# Side-chain changes in a minibinder against four and a half LIM domains 3

The site on four and a half LIM domains 3 (from Clupeocephala) mixes exposed strand backbone, apolar patches and charged side chains. A binder has to cover the apolar surface while supplying partners for the polar groups it shields from water. All structures and outcomes here come from computational prediction, and real binding may differ.

Target sequence: MPRSRMLEYDGAAWHEDCFLCSGCRKPIGSEAFVPDNRRFYCLACYEQQVAPRCSHCRKALTKGGLTYRGEVWHRDCFLCCGCGSALAGQTFTSQGERPYCVRCFSSLYAKKCAACNTPITGFGDGKYVSFEERQWHQPCFKCSRCSVSLIGSGFFPDRDQILCADCNSDD

Starting 75-residue minibinder: MELHEPEPGYLEVVQILENGEAISLTFRIEERLSPSEIDRRLRERFGDDLSESDRRLAIRWLPYNMAPRPRYRSN

Structure prediction before any mutation:
Amino acid sequence: MPRSRMLEYDGAAWHEDCFLCSGCRKPIGSEAFVPDNRRFYCLACYEQQVAPRCSHCRKALTKGGLTYRGEVWHRDCFLCCGCGSALAGQTFTSQGERPYCVRCFSSLYAKKCAACNTPITGFGDGKYVSFEERQWHQPCFKCSRCSVSLIGSGFFPDRDQILCADCNSDD
Amino acid sequence: MELHEPEPGYLEVVQILENGEAISLTFRIEERLSPSEIDRRLRERFGDDLSESDRRLAIRWLPYNMAPRPRYRSN
């Protein structure tokens, strides 16, 4: 009986008639394919049946893209929820699992530091102090009278200020 | 994770860490690497900074874009 031609891939050999696409069951031969665990797919079947789909346009991800919070996106489909600009390769943040560019996030959601009145954006080390609907940058959380840091110490609200224990007890 | 072609003939995997720094690994398409070699390089470069689901996606995406081919044996 004539023997099938043999194919080699990844250190193993198959008879030509055994190296089949798992989608359409046709021999792959020496054509381009996608290996997936113990299965092989011709490019067409991969695109139709296996490739993940973009969460924005719902088309297959065959060109480049990204993952974010367990979802897949084309680069041009990962958009700011405020202005619609593409975020791939850009600094961004999210609110309620919705991504925003820095500009839109600051405009819509950033809290302002109660001491310096500039936004707390979270793009530095991201740490801030929060108390009774007010927020401070960590370096700004200091006594309003003597400027001692209040990080990790007792503090006393006084109208719109915050005081250390020493300044609170003075007359 | 990002997957892209930074220039013709190259494929790149990028992971942004929580501190904002990026780790990347570039592959040449003409190397036509197997999934096992791709997986080894991904694990070596990224370790636990790349989730298992992201690694599995990269192991599918890279061969698709490298277009690996079986080769007939010489007899």

The binder meets the target mainly through its N-terminal strand, second helix and C-terminal loop. Each mutant is made from, and compared with, the template: the highest-ranking design up to that point, initially the starting sequence.

## The C-terminal loop and N-terminal strand

A67->I changes a binder loop residue that only grazes target A32. The mutant is predicted to be strongly deleterious. No reliable complex emerges, possibly because the loop has no room for a larger, branched side chain.

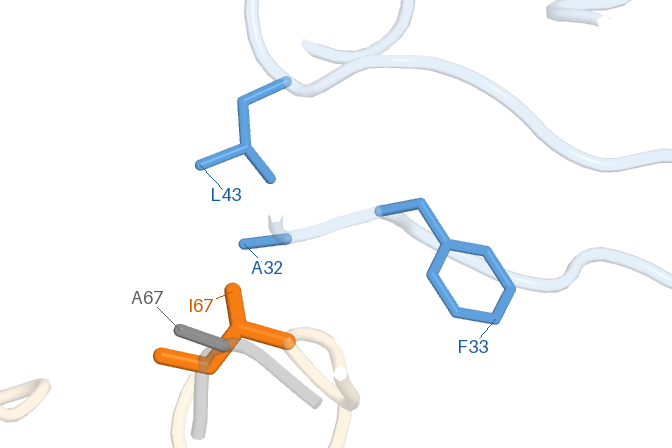
A67->I beside target A32, F33 and L43, with the old side chain in gray, the new in orange and target residues in blue. Here and below, any dashes link polar atoms that lie close in one sampled model; only those that persist from model to model count as bonds in the text.

E2->Q + Y72->R alters both ends of the binder. E2 rests against target L66 and forms a salt bridge with R75, while Y72 hydrogen-bonds to target R5 and E16 and contacts L7 and S30. The pair ranks far lower, and its placement is uncertain. Losing the acid, replacing the ring with a positive charge near target R5, or both could be responsible.

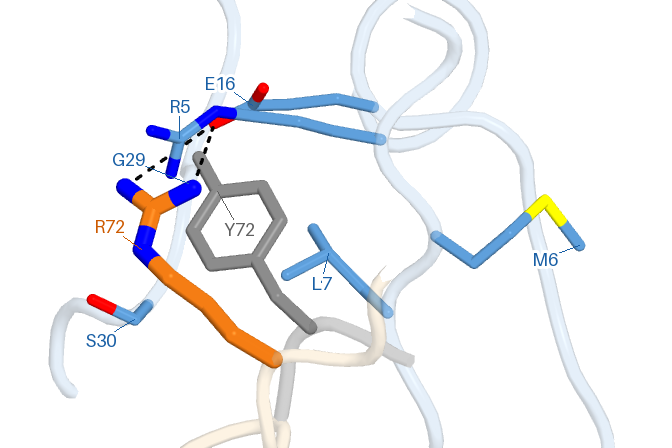
Y72->R among target R5, M6, L7, E16, G29 and S30.

R71->V replaces a binder residue whose backbone pairs with that of target E8. It is computed to be unfavorable. Valine touches E8, but the hydrogen bond disappears, as do contacts from binder Y64 to target E47 and binder R69 to target E31. The loop probably shifts, disturbing its neighbors.

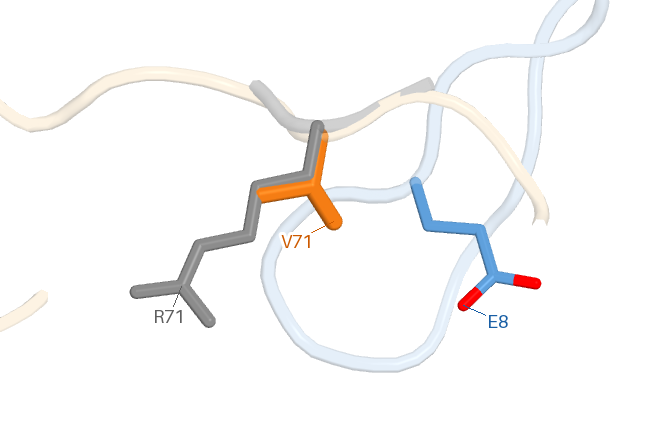
R71->V next to target E8.

## Around the target's G65–T67 segment

In the second helix, D54->L replaces an aspartate that lies against target T67 and hydrogen-bonds to it. This mutant ranks lower. Leucine hardly reaches T67, and binder M1 loses a hydrogen bond to the same threonine, although binder P68 gains contact with target Y9. The threonine appears to prefer a polar partner.

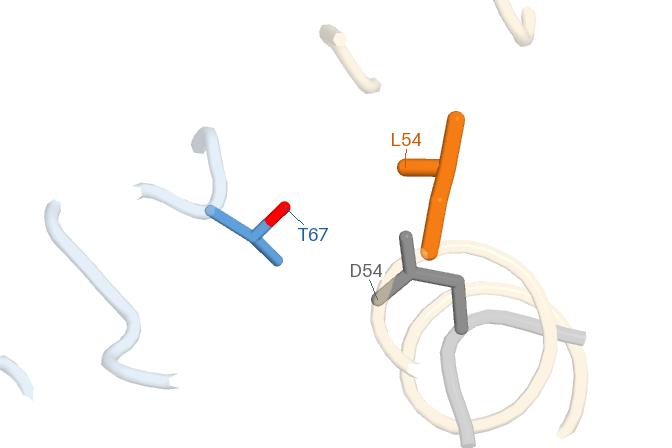
D54->L next to target T67.

D54->G removes the same T67-contacting side chain altogether. The effect is predicted to be strongly deleterious, leaving no dependable binding mode. Like leucine, glycine offers no side-chain hydrogen bond, and it may also loosen the helix.

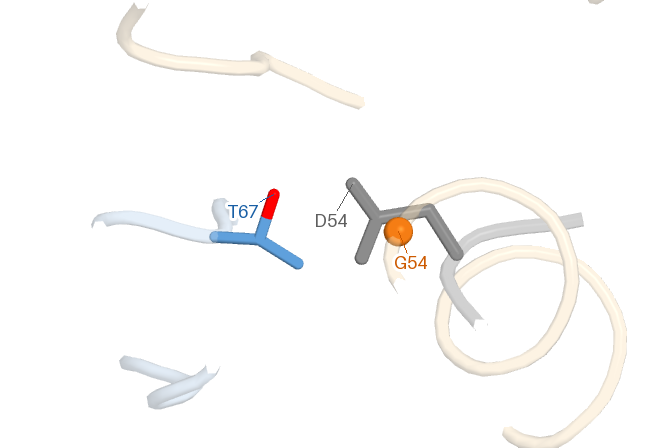
D54->G next to target T67.

L3->G falls in the binder strand, where L3 pairs with target G65 through the backbone. The mutant ranks far lower and cannot be placed with confidence. Glycine retains the bonding atoms, so the likelier cost is a floppier strand, less able to present them.

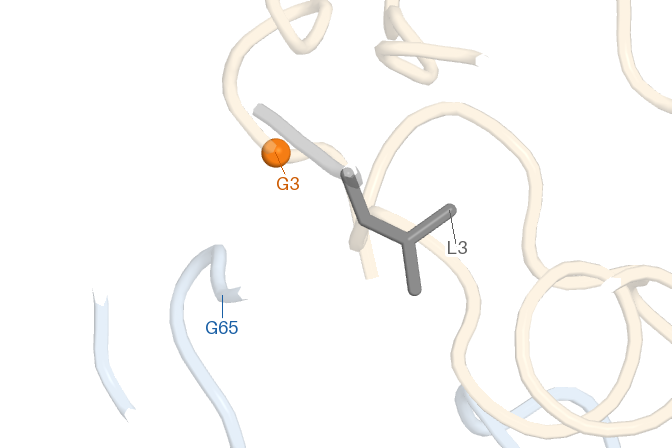
L3->G near target G65, with the mutant superposed on the template's pose.

## The periphery and the Y9–F33–P35 patch

I29->R changes a binder loop residue with no persistent target contact. It is predicted to be beneficial, and the mutant becomes the template. Arginine also stays clear of the target. Binder P68 now reaches target Y9, but the lower-ranking D54->L made that contact too, so the contacts leave the gain unexplained.

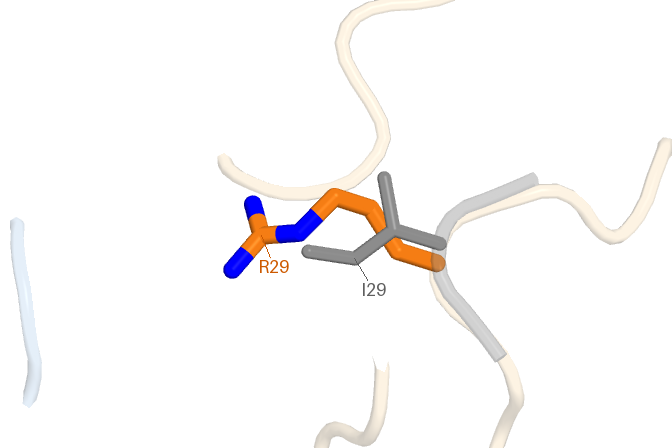
I29->R, with no target residue close enough to draw.

P68->L acts where the binder's proline covers target Y9, F33 and P35 and pairs with the F33 backbone. The change is computed to be favorable and is carried forward. Leucine keeps the backbone bond and the F33 and P35 contacts. Elsewhere, binder S34 gains a hydrogen bond to target D10, and binder P35 meets target Y9. A flexible apolar side chain may let these neighbors settle closer.

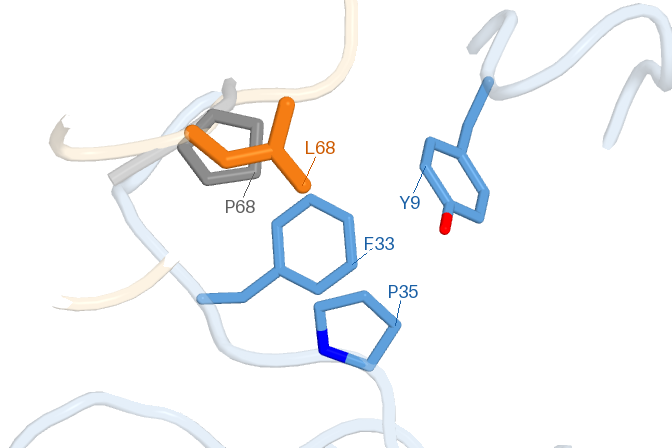
P68->L against target Y9, F33 and P35.

M1->S + L68->D changes binder M1, whose backbone hydrogen-bonds to target T67, together with the new leucine on target F33 and P35. The combination is computed to be strongly unfavorable, and no credible complex results. Burying a carboxylate on an apolar patch is a plausible cause, but the two changes are not tested separately.

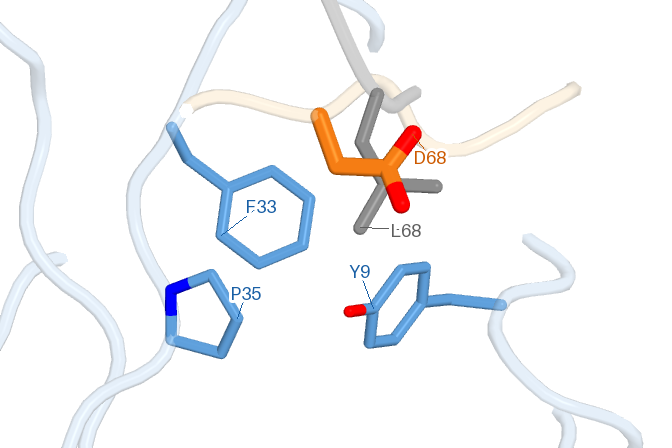
L68->D facing target Y9, F33 and P35.

## The helices and the acidic rim

P35->D + R60->L alters both binder helices. Binder P35 touches target Y9 and P35, while R60 lies along target V34 and Y46 and forms a salt bridge with D36. The pair ranks higher and becomes the template. D35 hydrogen-bonds to target Y9 through both backbone and side chain and still touches target P35, and binder S34 also meets Y9. L60 gives up the salt bridge and contacts target D36 and V50. The new hydrogen bonds may outweigh repulsion between D35 and nearby target D10, though this mutant alone cannot apportion the credit.

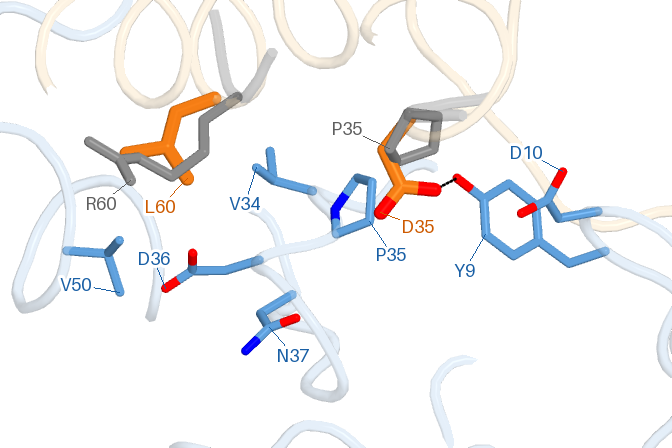
P35->D + R60->L among target Y9, D10, V34, P35, D36, N37 and V50.

I59->V shortens a binder side chain that just brushes target P35. It is predicted to be neutral, and the template stands. Valine makes no lasting contact, suggesting that the original one matters little.

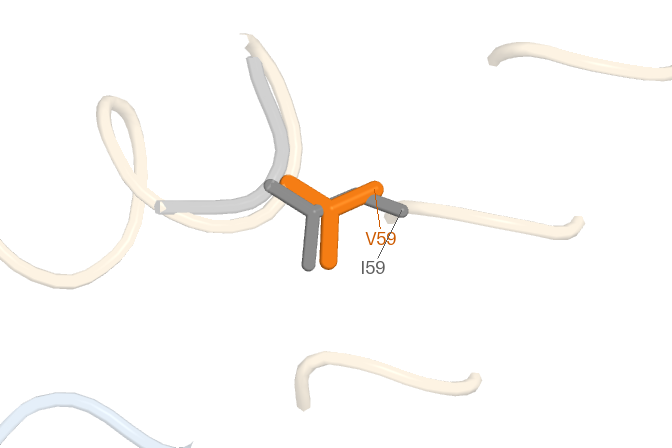
I59->V, with no target residue close enough to draw.

D35->I replaces the binder aspartate that hydrogen-bonds to target Y9 and sits near D10. The mutant ranks lower. Isoleucine touches target Y9 and P35 and removes the like-charge pairing, but the hydrogen bonds vanish, as does the contact between binder S34 and Y9. Since proline also lacks these bonds, polar pairing seems more useful here than apolar contact alone.

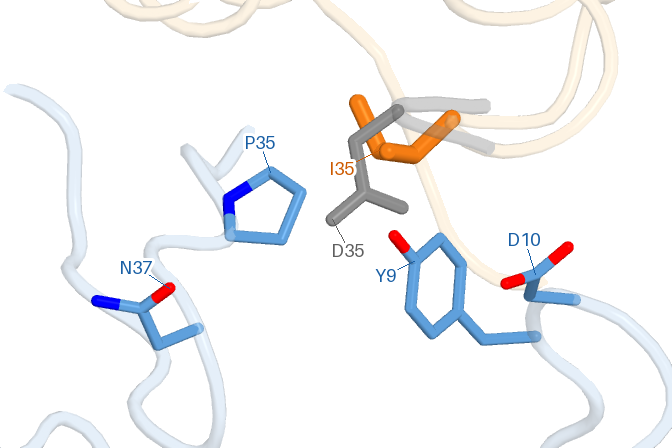
D35->I among target Y9, D10, P35 and N37.

## Apolar contacts along the loop and second helix

P70->A trims a binder proline nestled among target L7, F19, S30 and F33. Its rank is essentially unchanged, and the proline is retained. Alanine keeps only the L7 and F19 contacts, and binder R69 loses a salt bridge to target E31. The remaining apolar contacts apparently suffice.

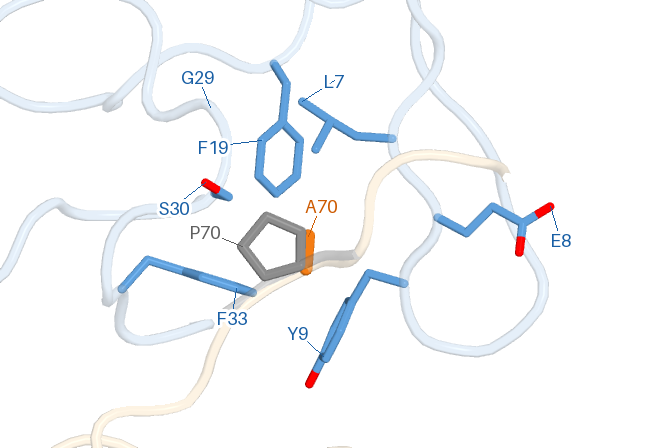
P70->A among target L7, E8, Y9, F19, G29, S30 and F33.

L60->R restores the original residue where the binder's leucine touches target D36 and V50. The reversion is predicted to be neutral, so leucine stays. Arginine regains the D36 salt bridge and its contacts with target V34 and Y46. Because this mutant isolates P35->D, the earlier gain most likely comes from that aspartate.

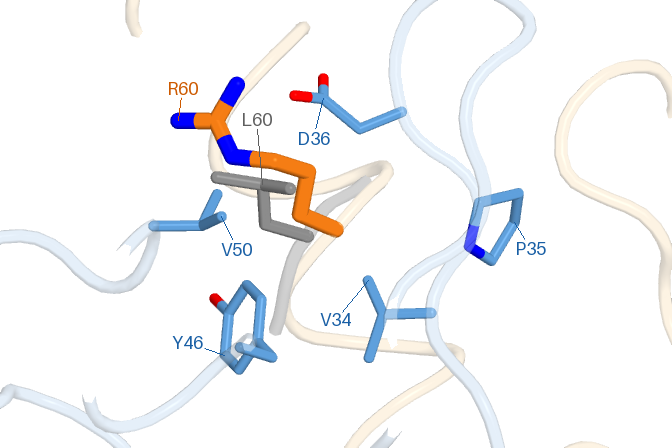
L60->R among target V34, P35, D36, Y46 and V50.

L68->W enlarges the binder residue that, in this template, covers target Y9, F33 and P35 and pairs with the F33 backbone. The change is computed to be unfavorable. Tryptophan keeps the backbone bond and both aromatic contacts but loses target P35. Its broad, rigid ring probably fits the patch less closely than leucine does.

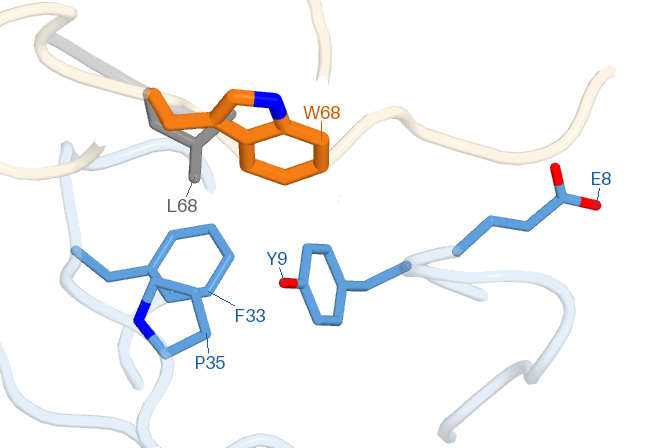
L68->W beside target E8, Y9, F33 and P35.

## What the predictions favor at this site

The best design carries I29->R + P35->D + R60->L + P68->L. It ranks far higher than the start, and its interface is modeled with confidence.

Final sequence: MELHEPEPGYLEVVQILENGEAISLTFRREERLSDSEIDRRLRERFGDDLSESDRRLAILWLPYNMALRPRYRSN

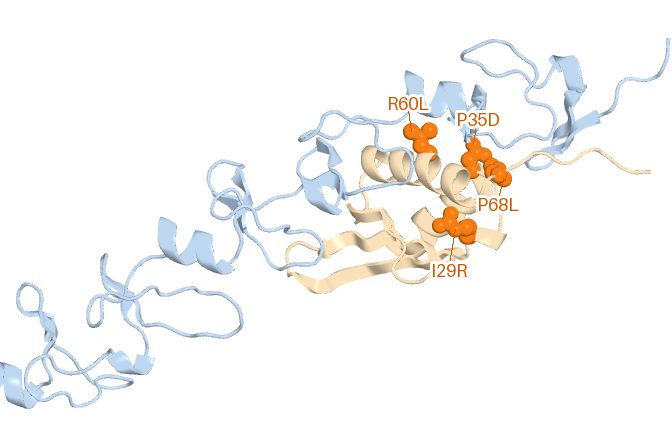
The final complex, with the target in pale blue, the binder in pale orange and side chains that differ from the start as orange spheres.

The predictions favor a binder that pairs backbones with the target at both ends: binder M1 and L3 with target T67 and G65, and binder L68, R71 and R73 with target F33, E8 and M6. Position 68 does best with a medium-sized apolar side chain spanning target Y9, F33 and P35. Positions 35 and 54 favor aspartate, which hydrogen-bonds to target Y9 and T67, respectively.

Binder W61 and Y64 spread aromatic rings over the target's P52, L61–G65 and L43–E47 regions, although neither is varied. E2 and Y72 are worth keeping for their polar pairings, but are tested only together. Away from the interface, arginine is preferred to isoleucine at 29. There is latitude for valine at 59, arginine at 60 and alanine at 70.

The changes to avoid are glycine at 3 or 54, aliphatic replacements for either aspartate, isoleucine at 67, valine at 71 and tryptophan at 68. An acid at 68 is also suspect, though it appears only alongside another change.